Designing an antibody against a Crinkler effector N-terminal domain

The site on this target, a Crinkler effector N-terminal domain-containing protein from Rhizophagus irregularis, posed a problem of charge. Its helices and loops mixed carboxylates with a few hydrophobic side chains, and covering carboxylates costs energy unless a binder replaces the water around them.

Target sequence: MPPKKAPIYCLVNGDPENSVFGIKYDKNTTVDELKEIIYTKKKNAFADIDYPDLTLYKVNINLNTDNPQRTALTTPNATIVGDFGGQVLRPMDNIEEKFPTPANGHIHVIVDVPAVPATIGK

Starting antibody Fv: VH: DVKLVESGGGLVKLGGSLKLSCAASGFTISSKRISWVRQTPEKRLELVAVILDRNGDSYYPDTVKGRFTISRDNAQNTLYLQMSSLKSEDTALYYCARRYIKNYQLKAYWGQGTTLTVSS VL: DVVMTQTPLSLPVSLGDQASISCRSSQSLLNSRGQNNLHWYLQKPGQSPKLLIYKASNRASGVPDRFSGSGSGTDFTLKISRVEAEDLGVYFCSQSFQLPYTFGGGTKLEIK

The predicted pose of the binder on its target:
Amino acid sequence: MPPKKAPIYCLVNGDPENSVFGIKYDKNTTVDELKEIIYTKKKNAFADIDYPDLTLYKVNINLNTDNPQRTALTTPNATIVGDFGGQVLRPMDNIEEKFPTPANGHIHVIVDVPAVPATIGK
Amino acid sequence: DVKLVESGGGLVKLGGSLKLSCAASGFTISSKRISWVRQTPEKRLELVAVILDRNGDSYYPDTVKGRFTISRDNAQNTLYLQMSSLKSEDTALYYCARRYIKNYQLKAYWGQGTTLTVSS
Amino acid sequence: DVVMTQTPLSLPVSLGDQASISCRSSQSLLNSRGQNNLHWYLQKPGQSPKLLIYKASNRASGVPDRFSGSGSGTDFTLKISRVEAEDLGVYFCSQSFQLPYTFGGGTKLEIK
């Protein structure tokens, strides 16, 4: 069997850094298929969500160093585009083409989910 | 308008089998998370199955695992619960139910339910 | 499994009274995004459950503002500020934090 490519490392937006998880893929894997794999792997996180309603963002967050993007993972109200430089992935996009050389020790995908408004505390 | 209508309940002997249906309208069931929930004669609510995604990945609590199978027919827009090796504790009113976020609100829909009675 | 403990089992009230129902979970229902995965349903006689309160404190569409939910983590409360006859039925709390989704044992609200 040929050597497997490095996994794509994903984090659900708002989860702590230690909840990063890896997904294996092949040359034909699309973003839509990645959404379904993520959804099933993290099924408790998505109790109120259908898998097509996930939005995946391409990011490149280095966990090997202290840096502003890594610090933003614990910053309240950090935004995926503004603080992580996230770019929306389209369902038909090919994973291997979007991540030709995924760096080890990085987060490559942030998973965004529809939310209800936060209840403002008294 | 979202509707869920269960059918197929009835009287079945111990160890028997029965298939329940849940006809959906107002949305397509493909790729949606949908559950079967039962209400016992003591009025307790218990999850019995969830279909998670397009590929039919499913969850079953230990009480029914290996005896119940959730499935769907996308062409008929219908969810199923195949039950086998039925026990007296399976006697209940069976609902299909769906919960999802839309427009920053949680929506929840339950059908009217269909009754299974398991007799000796 | 997350055990949901609901008290009281029966709650007799007079019309116009306040009512308070407690729900406790065997583990925290608060997720990393700050949401409590706790919901309240009302099942009126002969009907299926209907959503009243979601994510601990949000009223579902069409639910009167006399219903309010509060609490976080493991302890949750549903309050009805002025009970009306249409509020009769069985109230259930439910968690969606992890599978299997589980329900409290119910609280029957009765007018007496």

Numbering is sequential along each chain. Antibody residues are marked heavy or light, and all others belong to the target. Nothing was measured experimentally: structures and binding effects alike were computational predictions.

Initially, the heavy chain covered the stretch from Asp32 to Pro52, while the light chain reached Asp15, Asn44, Asp48 and the tail around Val116. Each candidate was built from, and compared with, the best design so far, called the parent.

1. With heavy D57T, heavy Y104F and light R33F, the complex was predicted to be less stable. The antibody bound in a different orientation, with light Phe33 against Ile37 and heavy Phe104 against Lys43 instead of Pro117. Heavy position 57 lost its hydrogen bond to Thr40. No single replacement could be blamed.

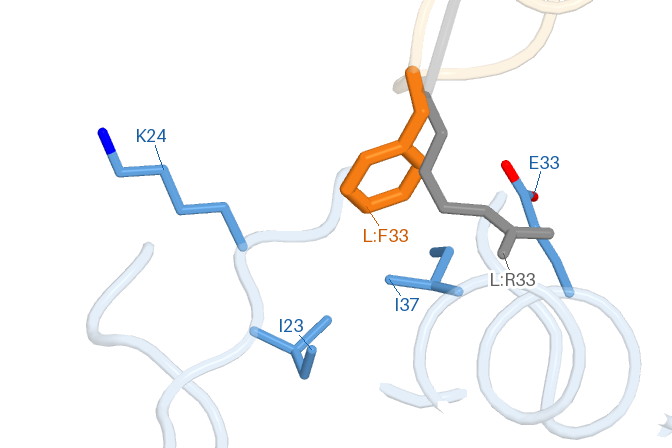
Light R33F near target Ile23, Lys24, Glu33 and Ile37, with the old binder laid onto the new pose (old side chain gray, new orange, target blue). Here and below, any dashes link polar atoms that lie close in one sampled model; only those that persist from model to model count as bonds in the text.

2. Light S32R with light Q35T was classed as reducing predicted affinity. The hydrogen bond from light Ser32 to Asp15 gave way to an arginine resting on Pro16, and light Thr35 made no lasting contact. Light Arg33 gained a salt bridge to Asp15, but packing on Gly14, Pro114 and Val116 was lost, which may have outweighed it.

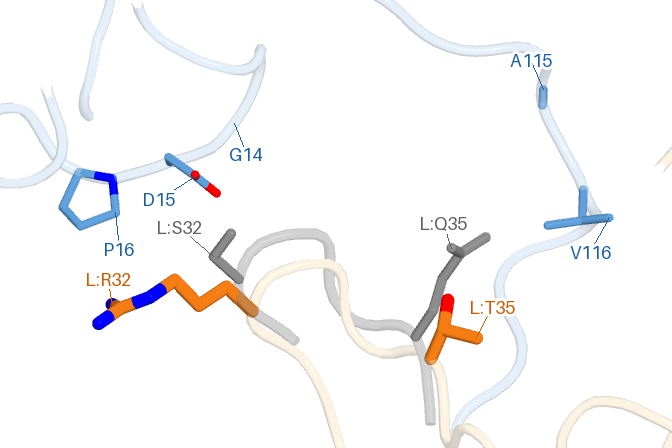
Light S32R and Q35T with target Asp15, Pro16, Ala115 and Val116.

3. For heavy Y100L, light R33K and light Y101H, the prediction was essentially unchanged affinity. Light Lys33 traded packing on Gly14 for a hydrogen bond to the Asn13 backbone, light His101 only grazed Ala47, and heavy position 100 stayed peripheral. Small gains and losses apparently balanced, and the parent was kept.

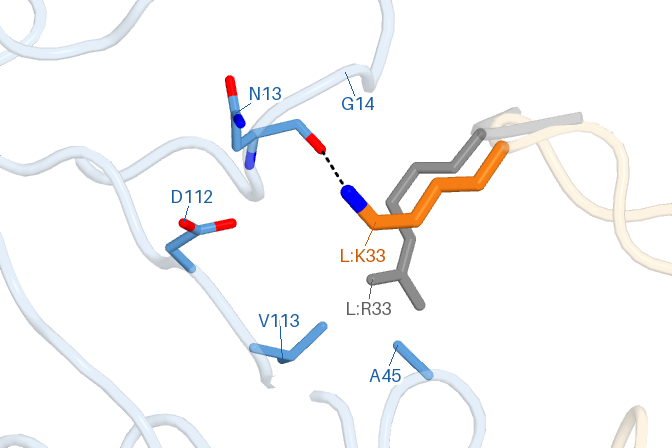
Light R33K with target Asn13, Gly14 and Val113.

4. Given heavy D53E, Y100L and I101L, the modelled complex was about as stable as before. Heavy Glu53 kept both the hydrogen bond to Thr40 and the negative charge beside Glu36. Heavy Leu101 preserved the main-chain hydrogen bond with Asp48, while heavy Leu100 took over packing on Ile49. The local chemistry had hardly changed.

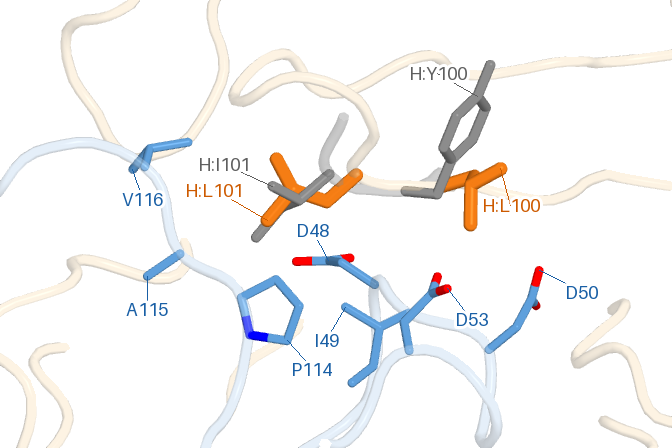
Heavy I101L and Y100L with target Asp48, Ile49, Pro114 and Ala115.

5. Heavy S31T with heavy D53N came out as enhancing predicted affinity. Heavy Thr31 lay against Tyr51 and Pro52, as the serine had. In CDR-H2, heavy Asn53 still bonded to Thr40 and added packing on Tyr51, without placing a carboxylate beside Glu36. Relief of that repulsion was the likeliest explanation, although the replacements came together and heavy Arg54 lost its salt bridge to Glu36. This candidate became the parent.

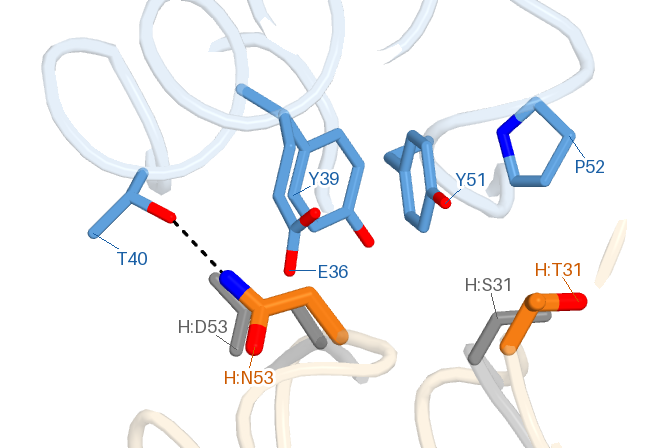
Heavy D53N and S31T with target Glu36, Thr40, Tyr51 and Pro52.

6. The predicted outcome for heavy N55R and light N58Y was no real change in affinity. Heavy Arg55 kept the backbone hydrogen bond to Glu36 but lost the asparagine's side-chain bond, and formed no salt bridge. Light Tyr58 reached Ala118 and Gly121, where the asparagine had only skimmed the tail. The parent stayed.

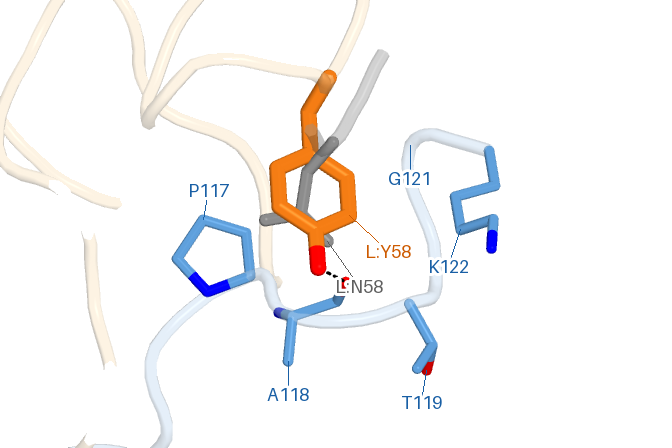
Light N58Y with target Pro117, Ala118, Thr119 and Gly121.

7. Carrying heavy T31A, N53V and Y104R, the complex was expected to be roughly as stable as the parent's. Heavy Ala31 still met Tyr51 and Pro52, and heavy position 104 remained marginal. Heavy Val53 gave up the Thr40 hydrogen bond but added packing on Tyr39, suggesting that being uncharged mattered more here than being polar.

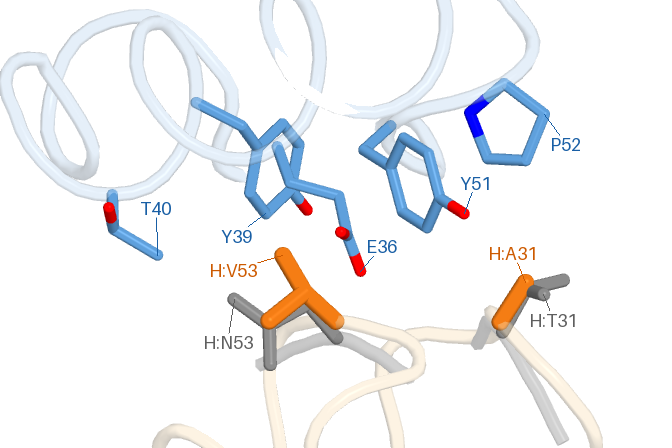
Heavy N53V and T31A with target Glu36, Tyr39, Thr40, Tyr51 and Pro52.

8. Heavy Y104N, light S32F and light R33H together were classed as lowering predicted affinity. Light Phe32 lay on Pro16, giving up the bond to Asp15, while light His33 bonded to the Asn13 backbone. Heavy Asn104 stayed marginal. Hydrogen bonds from heavy Asn55 to Glu36 and heavy Arg99 to the Ala47 backbone also disappeared, so the cost may have been spread out.

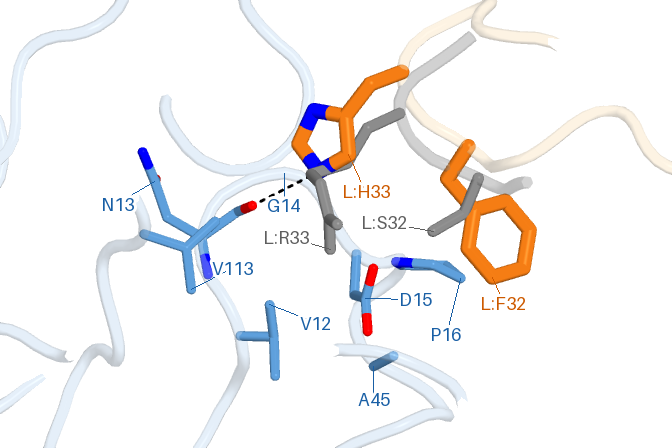
Light R33H and S32F with target Asn13, Gly14, Asp15 and Pro16.

9. For heavy R98Q, heavy I101A and light R33K, the prediction was a large loss of affinity. No reliable binding arrangement emerged. In the parent's CDR-H3, heavy Arg98 had paired with Asp50, and heavy Ile101 had covered Asp48, Ile49 and Val116. Since light R33K had been tolerated earlier, losing that charge, that bulk or both was the probable cause.

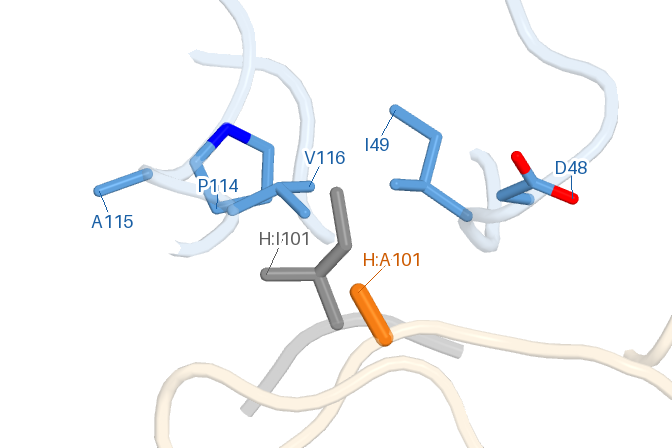
Heavy I101A with target Asp48, Ile49 and Val116.

10. With heavy R99Y and light L99D, the modelled complex was far less stable. Heavy Tyr99 lost the arginine's salt bridge to Asp48 and its bond to the Ala47 backbone. Light Asp99 kept a backbone bond to Asn44 but left Lys43, and heavy Arg33 lost its hold on Tyr39, Lys43 and Ala47. Removing a positive charge and adding a negative one plausibly disrupted this acidic loop's whole network.

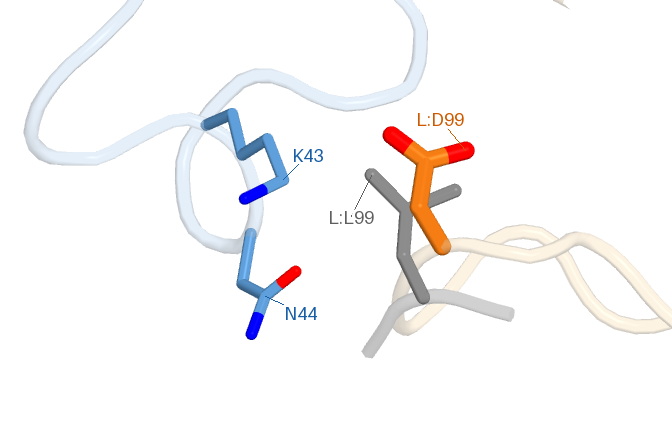
Light L99D with target Lys43 and Asn44.

11. Heavy I101N with light S32M was classed as about neutral for predicted affinity. Heavy Asn101 left Ile49 but retained the main-chain bond with Asp48 and added one to the Ala115 backbone, so this position apparently did not need a hydrophobic side chain. Light Met32 packed against Asp15 and Pro16, making the serine's hydrogen bond look dispensable. Neither was carried forward.

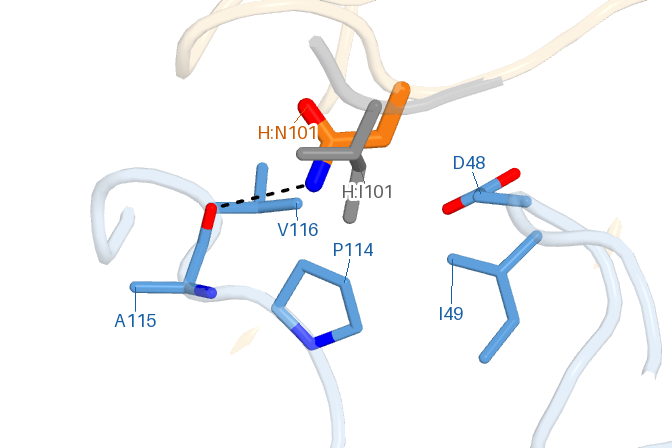
Heavy I101N with target Asp48, Ala115 and Val116.

12. The forecast for heavy Y104M and light R33W was a steep drop in affinity. Both positions had been peripheral, but the antibody now shifted: light Trp33 settled among Ile23, Lys24, Thr29, Glu33 and Ile37, and heavy Met104 met Thr40 and Lys43. As in the first candidate, a large aromatic may have drawn the antibody toward Ile37, though heavy position 104 changed both times.

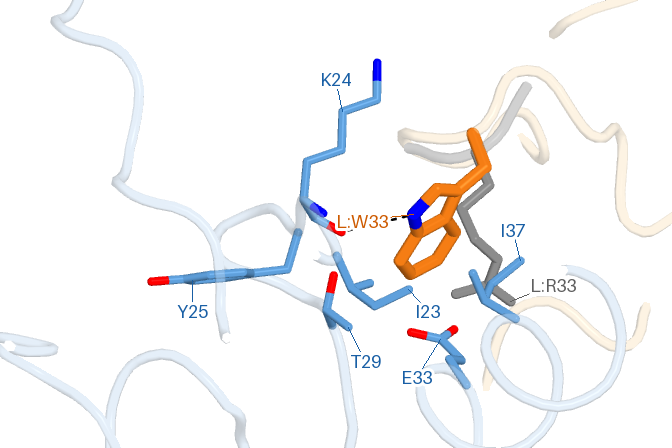
Light R33W near target Ile23, Lys24, Glu33 and Ile37, with the old binder laid onto the new pose.

13. Given heavy N53D, light S96N and light L99N, the complex was predicted to lose stability. Heavy Asp53 again put negative charge beside Glu36, now without bonding to Thr40. Light Asn96 gained a hydrogen bond to Asp48, but light Asn99 lost the leucine's grip on Lys43 and Asn44. Renewed repulsion fitted the result without being isolated as its cause.

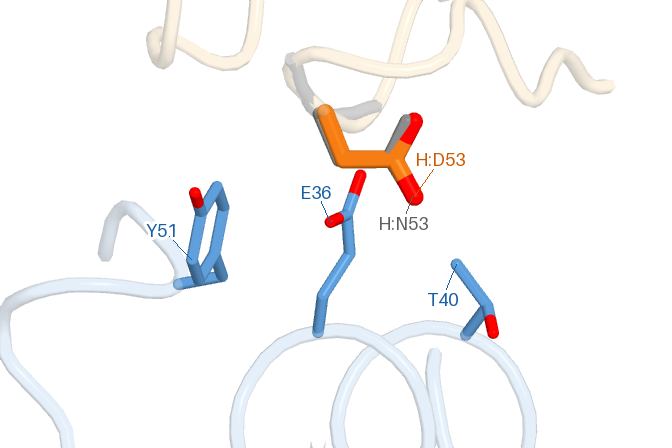
Heavy N53D with target Glu36, Thr40 and Tyr51.

14. Heavy T31S with heavy R33K proved roughly neutral for computed affinity. Heavy Ser31 kept the same partners. In CDR-H1, heavy Lys33 lost the arginine's bonds to Tyr39 and the Lys43 backbone, but bonded to the Ala47 backbone and kept its main-chain bond to Asp50. Either base seemed adequate, and the parent remained.

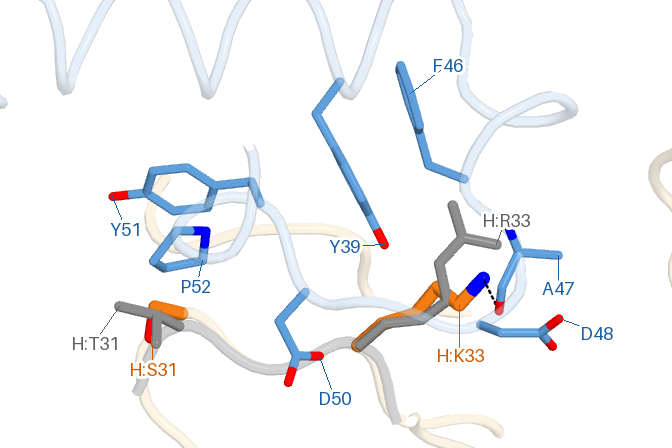
Heavy R33K and T31S with target Tyr39, Ala47, Asp50, Tyr51 and Pro52.

15. For heavy N55R, light N58Y and light Y101D, the predicted outcome was a gain of affinity. Heavy Arg55 behaved as in the sixth candidate, while light Tyr58 now hydrogen-bonded to the Pro117 backbone. Light Asp101 gave up the tyrosine's packing on Ala47 and made no stable target contact. Because the first two replacements alone had been neutral, light Y101D made the difference in this background, though its contacts did not explain why. This candidate became the parent.

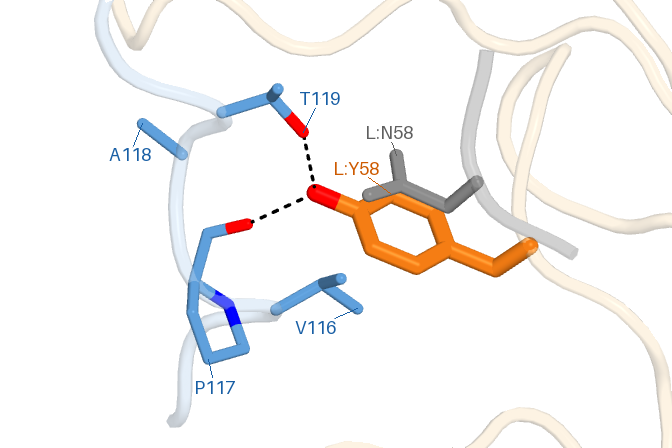
Light N58Y with target Val116, Pro117, Ala118 and Thr119.

That last candidate was the best overall, with a confidently modelled interface and better predicted binding than the start. It carried heavy S31T, D53N and N55R, and light N58Y and Y101D.

Final sequence: VH: DVKLVESGGGLVKLGGSLKLSCAASGFTISTKRISWVRQTPEKRLELVAVILNRRGDSYYPDTVKGRFTISRDNAQNTLYLQMSSLKSEDTALYYCARRYIKNYQLKAYWGQGTTLTVSS VL: DVVMTQTPLSLPVSLGDQASISCRSSQSLLNSRGQNNLHWYLQKPGQSPKLLIYKASYRASGVPDRFSGSGSGTDFTLKISRVEAEDLGVYFCSQSFQLPDTFGGGTKLEIK

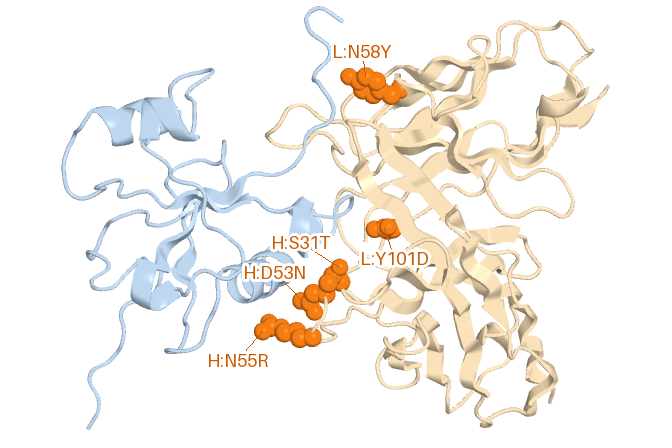
The final complex, with the target pale blue, the binder pale orange and side chains that differ from the start as orange spheres.

The predictions favored positive charge around the target's acidic loop, with heavy Arg98 facing Asp50, heavy Arg99 and light Lys55 facing Asp48, and arginine or lysine at heavy 33. Heavy Arg54, never varied, paired with Asp32. They also favored an uncharged residue at heavy 53 beside Glu36, a small one at heavy 31 against Tyr51 and Pro52, and leucine at light 99 against Lys43. Heavy 101 accepted isoleucine, leucine or asparagine, each keeping the main-chain bond with Asp48. Aspartate at light 101 helped when accompanied by heavy Arg55 and light Tyr58.

The changes to avoid, all judged from combined replacements, were removing the CDR-H3 arginines, placing a carboxylate at heavy 53, and putting arginine or phenylalanine at light 32 or an aromatic at light 33.